# Editing a minibinder against a bacterial deaminase-reductase protein

The target is a bacterial bifunctional deaminase-reductase C-terminal domain-containing protein from Bacilli.

Target sequence: MNKPYRVICHMGMSIDGRVAGAFLGSQQFGPYGKAYEETLQAYASDNWICGRVTFEEHITFGNKADLSAYPEEAIPGEDYLHPAAFSSYAIAVDPEGKLGWQTNVIGDEYPERKGDHIVAILSEAVSDRHLAHLREIGVSYLFAGESKPLSMKVALDKLHKHFGIETFMLLGGGFVNGAFASEGLVDEISLIIAPLVEGVSNSVSLFEYGNSLDQSIRQFRLDKFERIGPDGIRLTYLSNRDA

Starting binder sequence: MSEVIVKVYKDGDPDDLDDDGEYEATIPFLDEEDKKNIEGVAAWFVPLGDKVRVNVNIALKDKNKVRIRSFYIPEEEVKEILKEKGYVELDVKI

Here is the predicted structure of the unmutated complex.
């Protein structure tokens, strides 16, 4: 049976396939950063997924929760859902519970997404103090495994079941992208290729499988391509799964 | 955590923020410590209707670090600033 949701990975990258690194601060990157944002807006999706580092850099700004404020009490080992209804979701893959959330919705730090409810995807190894913190501020959380690596399929199935989500924008970084790709969960790849070479051997690539259990090569079909500006490319690839 | 001043220039028509104009970003002064830390800067505008998102990326000499910052300014304010100065000035944390 076809899964009841679609995962769209949208990324900007260098010619050599990097999604992080100094090329992002190159003078020549600007038009391609603009194209990335315009393409993201054109998808008009209500729901987005990022990994811990991306949320930490752009949303929480490195904030740490003060867990000493919470007693060491057992918290039920079950998913937690905020009781209010929301129409849009910011989903953070945070297996170790490292994000220092202060609110349960996206705020003025990202106005285009203001009001998106925050949902944390956790391992069961996260401390009871962290869970108590999330419950106090009203961040929903879902367990997707006992420890790393998490099951992204379990995460998506729960997100669909609990929130009715049918489209997920997977916005990086490369390790969270890789976690989804390694499980065969990526239906569409949308790329902006900037005409720049990063050239650094250990820079993060578009998809990093890391320690994922399934290391299978995943095949896609070219759907669309077009030139952006004088030297860049926009590409769309579709999964072969449903051919 | 230090801050730097970034000037974001946009050519083209100041009243048309969706045009194909090019962006230039400069950091007009860096003390010796910041010069050692900063490798490059990129910036661009994304019009959002009544506001403009100004994105600034600062590449650090530690090759694994780029600072990515966003600023939201009313669209008419950006147009007026560009008409008067030709650039938007931002205090960017690095």
């Amino acid at each position: 049976m076809n899964k009841p949701y679609r995962v769209i990975c949208h990324m900007g990258m260098s010619i050599d396939g990097r999604v992080a690194g100094a090329f992002l601060g190159s003078q020549q990157f600007g038009p391609y950063g603009k194209a990335y944002e315009e393409t993201l807006q054109a998808y008009a999706s209500d729901n987005w997924i990022c990994g811990r580092v991306t949320f930490e850099e752009h949303i929480t700004f490195g904030n740490k929760a003060d867990l000493s404020a919470y007693p060491e009490e057992a918290i039920p080992g079950e998913d937690y859902l905020h009781p209010a209804a929301f129409s849009s979701y910011a989903i953070a893959v945070d297996p170790e519970g490292k994000l220092g959330w202060q609110t349960n919705v996206i705020g003025d730090e990202y106005p285009e997404r203001k009001g998106d409810h925050i949902v944390a995807i956790l391992s069961e190894a996260v401390s009871d103090r962290h869970l108590a913190h999330l419950r106090e501020i009203g961040v929903s959380y879902l367990f997707a495994g006992e420890s790393k690596p998490l099951s992204m399929k379990v995460a998506l199935d729960k997100l669909h079941k609990h929130f009715g989500i049918e489209t997920f924008m997977l916005l990086g970084g490369g390790f969270v992208n890789g976690a989804f790709a390694s499980e065969g969960l990526v239906d569409e790849i949308s790329l902006i290729i900037a005409p720049l070479v990063e050239g650094v051997s250990n820079s993060v690539s578009l998809f990093e499988y890391g320690n994922s259990l399934d290391q299978s090569i995943r095949q896609f079909r070219l759907d669309k391509f077009e030139r952006i500006g004088p030297d860049g490319i926009r590409l769309t690839y579709l999964s072969n799964r449903d051919a | 955590m230090s801050e730097v001043i970034v000037k974001v220039y946009k050519d083209g028509d100041p009243d048309d923020l969706d045009d194909d104009g090019e962006y230039e970003a400069t950091i007009p002064f860096l003390d010796e410590e910041d010069k050692k830390n900063i490798e490059g800067v990129a910036a661009w505008f994304v019009p959002l209707g009544d506001k403009v998102r100004v994105n600034v990326n600062i590449a650090l000499k530690d090759k694994n670090k780029v600072r990515i910052r966003s600023f939201y300014i009313p669209e008419e304010e950006v147009k007026e600033i560009l008409k008067e100065k030709g650039y938007v000035e931002l205090d960017v944390k690095i």

All structures and outcomes here are computed rather than measured, so real binding may differ.

## Mutant 1: I68L

What happens when binder Ile68, on strand 5, becomes leucine?

Result: The mutant scores about level with the start, which remains the working design. Both side chains rest against target His58, suggesting that either hydrophobic shape suits this spot.

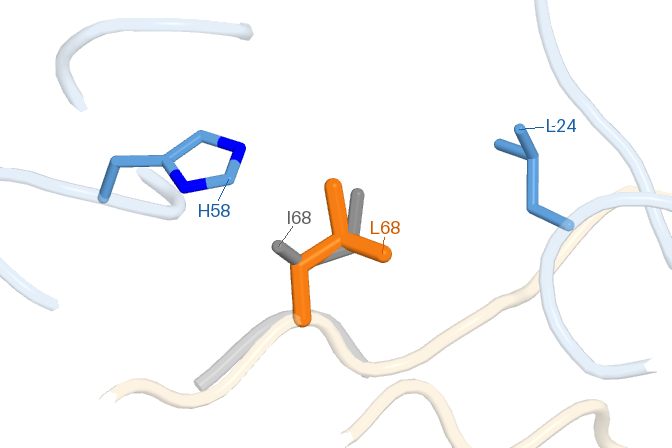
I68L beside target Leu24 and His58, with the old side chain gray, the new one orange and target residues blue. Here and below, any dashes link polar atoms that lie close in one sampled model; the text counts only contacts that most of the models share.

## Mutant 2: V41S

How does serine compare with binder Val41 on strand 3?

Result: It comes out far behind in the prediction and is dropped. Val41 forms a backbone-to-backbone hydrogen bond with target Gly25, whereas the mutant cannot be placed reliably. Serine favors strands less than valine does, which may loosen this pairing.

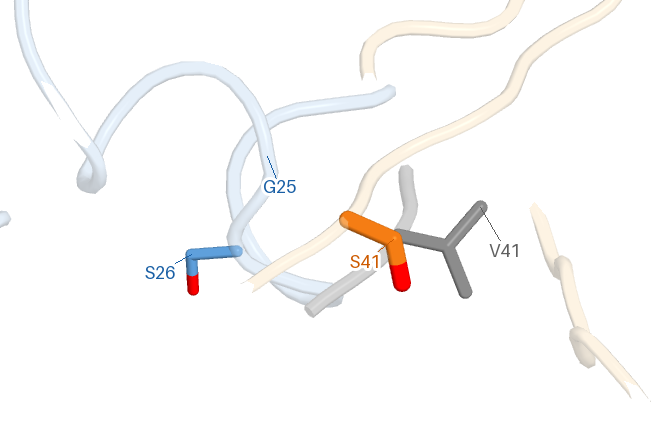
V41S, overlaid on the earlier pose, near target Gly25 and Ser26.

## Mutant 3: Y72L

What follows from replacing binder Tyr72, on strand 5, with leucine?

Result: The edit is expected to enhance affinity and joins the working design. Tyrosine lies against target Pro111 and Glu112, hydrogen-bonding to the latter; leucine keeps only Pro111. Binder Leu48 also loses Glu112, but binder Met1 reaches target Phe61, and hydrogen bonds join binder Phe45's backbone to target Lys34 and binder Arg69 to target Glu57's backbone. The smaller side chain may let the wider interface settle.

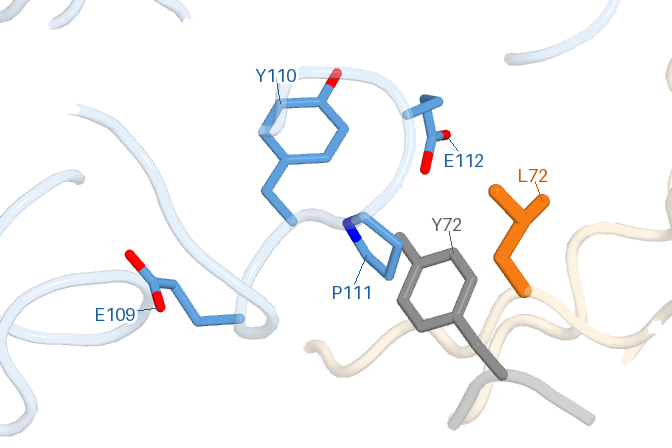
Y72L beside target Glu109, Tyr110, Pro111 and Glu112.

## Mutant 4: W44Q

What does glutamine do in place of binder Trp44 on strand 3?

Result: Binding is much less likely, by the model, so tryptophan stays. It covers target Phe29, Gly30, Gly33 and Lys34 and hydrogen-bonds to Gly33's backbone; the mutant's placement is uncertain. Those glycines probably leave a flat helical surface suited to a broad ring.

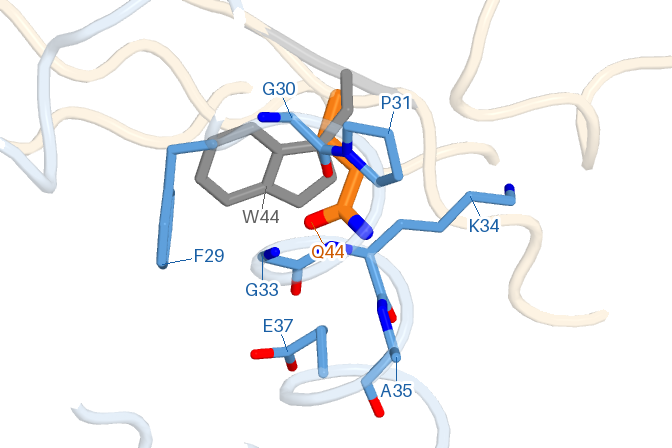
W44Q, overlaid on the earlier pose, near target Phe29, Gly30, Gly33 and Lys34.

## Mutant 5: A42K

Binder Ala42, on strand 3, becomes lysine: how does the design fare?

Result: It scores far below the working design, which keeps alanine. Ala42 sits against target Gly25, and with lysine no dependable complex emerges. A long, charged chain probably cannot fit so near the target backbone.

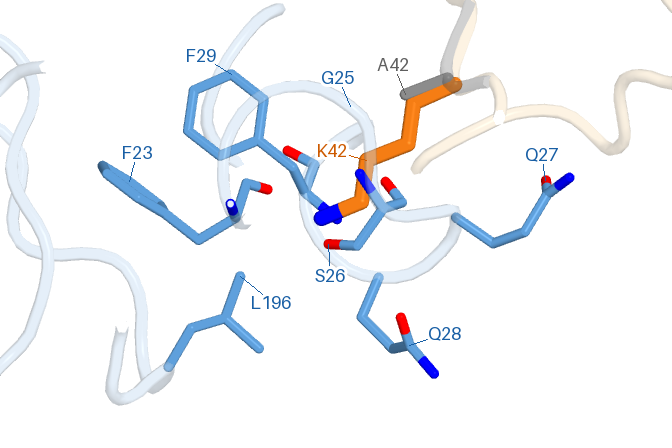
A42K, overlaid on the earlier pose, near target Gly25, Ser26 and Phe29.

## Mutant 6: E24N

What is the effect of exchanging binder Glu24, on strand 2, for asparagine?

Result: The edit is expected to reduce affinity sharply and is set aside. Glu24 only grazes target Gln27, yet the shorter, neutral replacement leaves the binding arrangement in doubt. The contacts do not explain this.

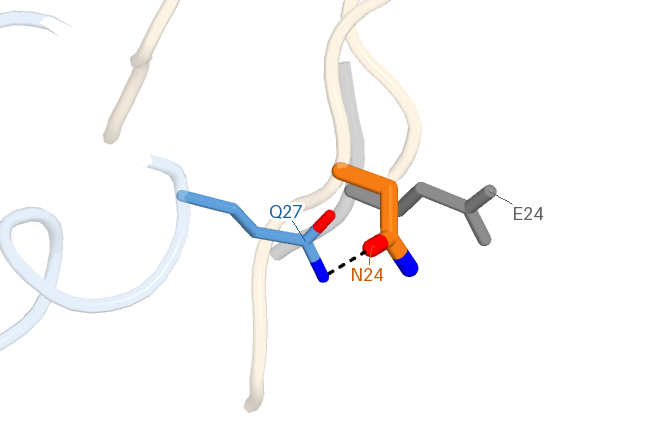
E24N beside target Gln27.

## Mutant 7: L48F

How does phenylalanine compare with binder Leu48 on strand 3?

Result: It comes out ahead in the prediction and is carried forward. Leucine touches target Gln41, while phenylalanine spans Gln41 and Glu112, plausibly through its greater reach. Binder Pro47 also gains a backbone hydrogen bond to Gln41, and binder Lys65 a salt bridge to target Glu57.

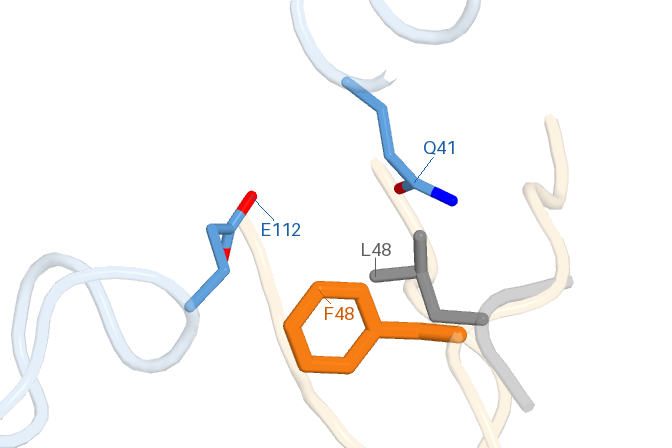
L48F beside target Gln41 and Glu112.

## Mutant 8: N57G

What happens when binder Asn57, on strand 4, becomes glycine?

Result: The mutant scores far below the working design and is discarded. Asn57 leans on target Leu24 and hydrogen-bonds to its backbone. Glycine has no side chain for either job, perhaps explaining why the model cannot settle on a complex.

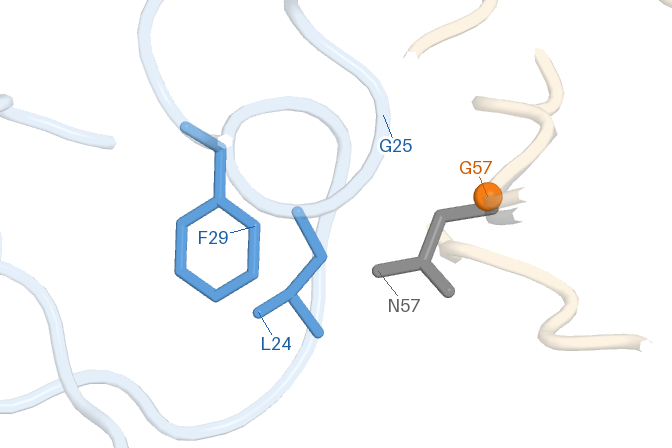
N57G, overlaid on the earlier pose, near target Leu24, Gly25 and Phe29.

## Mutant 9: A59I

What does isoleucine do in place of binder Ala59 on strand 4?

Result: A large drop in affinity is expected, so the edit is not kept. Alanine's methyl group meets target Ala22 and Gly25; with isoleucine, no convincing fit appears. The branched side chain may hold the two backbones apart.

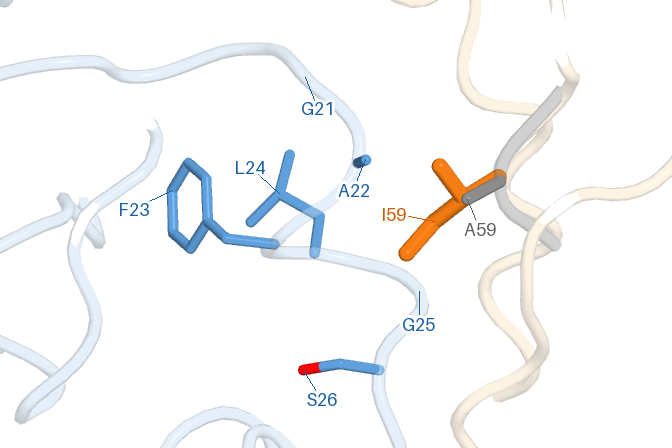
A59I, overlaid on the earlier pose, near target Ala22 and Gly25.

## Mutant 10: G40H

Binder Gly40, on strand 3, becomes histidine: what follows?

Result: By the model, this mutant is far less likely to bind, and glycine stays. Gly40 just brushes target Gly25, and the mutant's position is unresolved. A light contact may mark a spot with no room for a ring.

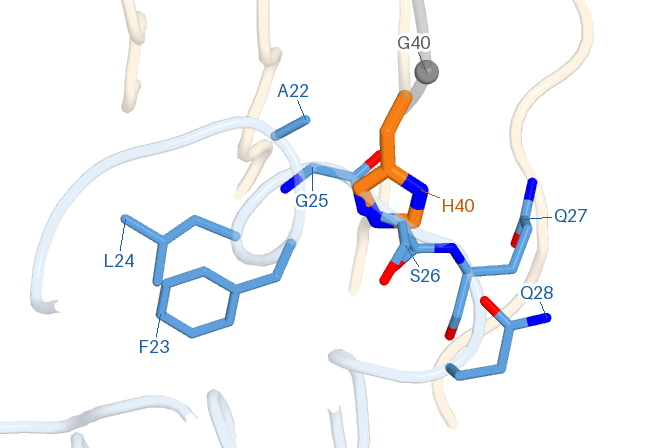
G40H, overlaid on the earlier pose, near target Ala22 through Gln28.

## Mutant 11: A59N

How does the design respond to asparagine in place of binder Ala59?

Result: It falls far behind in the prediction, leaving the working design unchanged. Alanine's contact with target Ala22 and Gly25 gives way to an unreliable placement. Since polar asparagine and nonpolar isoleucine fare alike, size is the likelier problem.

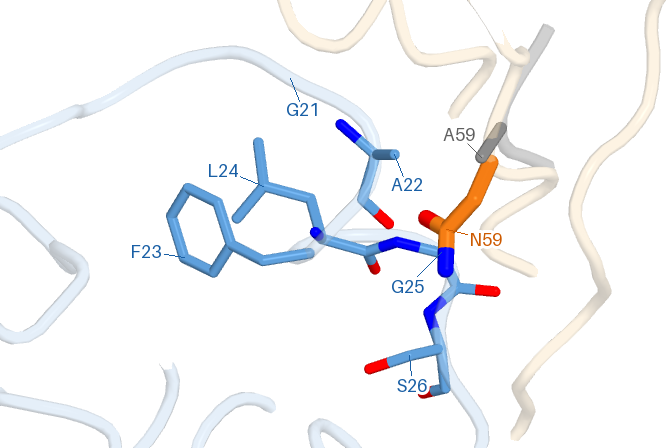
A59N, overlaid on the earlier pose, near target Ala22 and Gly25.

## Mutant 12: R69I

What comes of swapping binder Arg69, on strand 5, for isoleucine?

Result: The swap is expected to reduce affinity greatly, so arginine remains. In the working design it lies against target Phe61; the mutant has no trustworthy docking. Isoleucine may lack the reach or charge that suits this aromatic ring and nearby target Glu57.

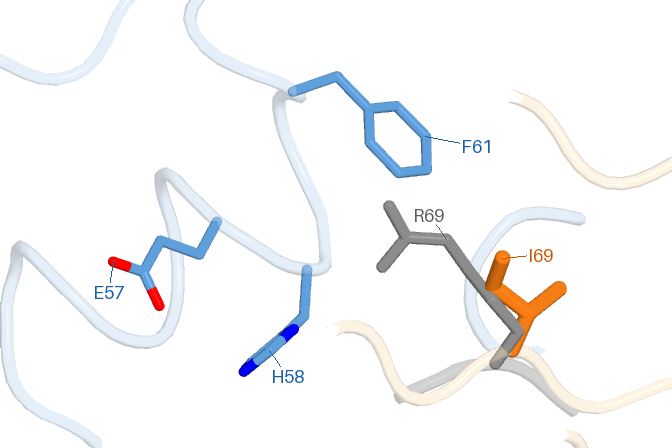
R69I, overlaid on the earlier pose, near target Glu57, His58 and Phe61.

## Mutant 13: V41H

How does histidine fare in place of binder Val41?

Result: It scores far below valine, which is retained. Val41's backbone hydrogen-bonds to target Gly25 and Gln27, while the mutant finds no clear position. Histidine and serine both lack valine's branching next to the backbone, which may keep this strand aligned.

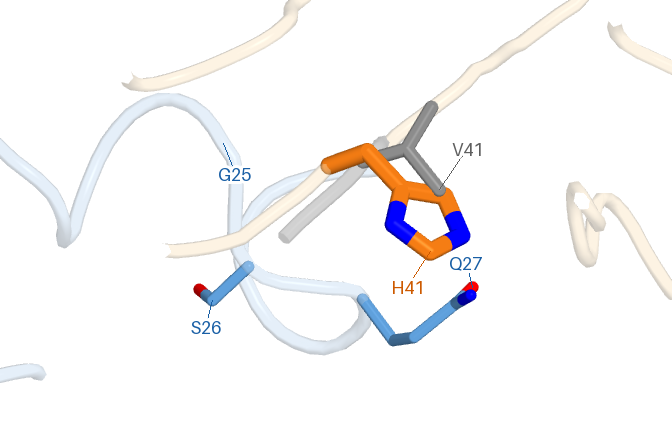
V41H, overlaid on the earlier pose, near target Gly25, Ser26 and Gln27.

## Mutant 14: N55R

What happens when binder Asn55, on strand 4, becomes arginine?

Result: The model makes binding much less likely, and the edit is dropped. Asparagine only skims target Glu37 and Glu112. Arginine presses against Glu37 and forms a salt bridge with it, but binder Phe48 loses Glu112. The bulkier residue may disturb its neighbors more than the charge pair repays.

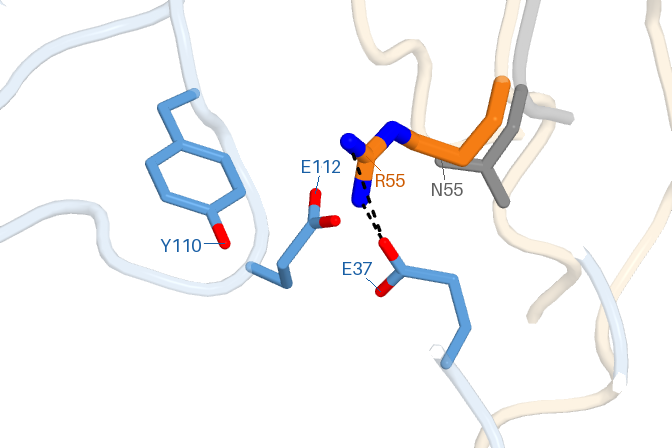
N55R beside target Glu37, Tyr110 and Glu112.

## Mutant 15: A59G

What does glycine do in place of binder Ala59?

Result: The mutant comes out far ahead in the prediction and becomes the working design. Direct contact with target Ala22 and Gly25 fades. However, binder Tyr23 gains a backbone hydrogen bond to target Gln27, and binder Val46 and Lys65 settle against target Glu38 and Glu57, respectively. Given the isoleucine and asparagine results, removing bulk probably lets the binder seat more closely.

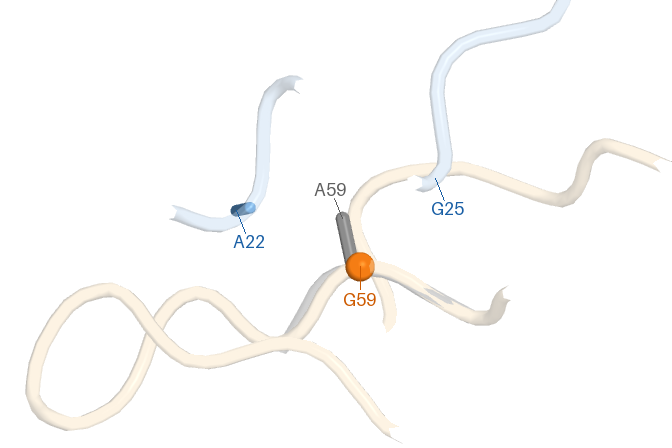
A59G beside target Ala22 and Gly25.

## What this target wants from a binder

The best design overall carries Y72L+L48F+A59G and scores far above the start.

Final binder sequence: MSEVIVKVYKDGDPDDLDDDGEYEATIPFLDEEDKKNIEGVAAWFVPFGDKVRVNVNIGLKDKNKVRIRSFLIPEEEVKEILKEKGYVELDVKI

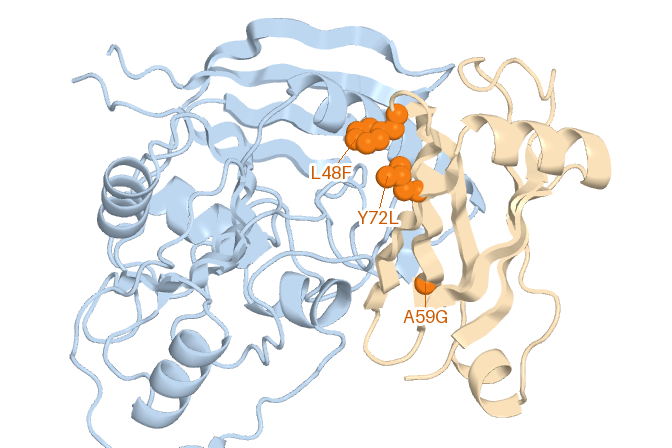
The whole final complex, with the target pale blue, the binder pale orange and side chains that differ from the start as orange spheres.

The predictions favor a binder strand paired closely with the target backbone at Gly25. Around that pairing, the binder does best with strand-forming Val41 and small Gly40, Ala42 and Gly59, while the amide of its Asn57 bonds to target Leu24's backbone.

Farther out, the predictions favor larger side chains: broad, aromatic Trp44 over target Gly30 and Gly33, Phe48 across target Gln41 and Glu112, and long, positive Arg69 by target Glu57 and Phe61. Binder Leu72 is preferred to tyrosine against target Pro111, and binder position 68 accepts isoleucine or leucine. Binder Arg53 forms salt bridges with target Glu37 and Glu112, though no mutant tests it.

The model argues against adding bulk near target Gly25, replacing binder Trp44 or Asn57 with the smaller residues tried, and making the E24N edit. It also disfavors arginine at binder position 55: a new salt bridge needs to be judged alongside the rest of the interface.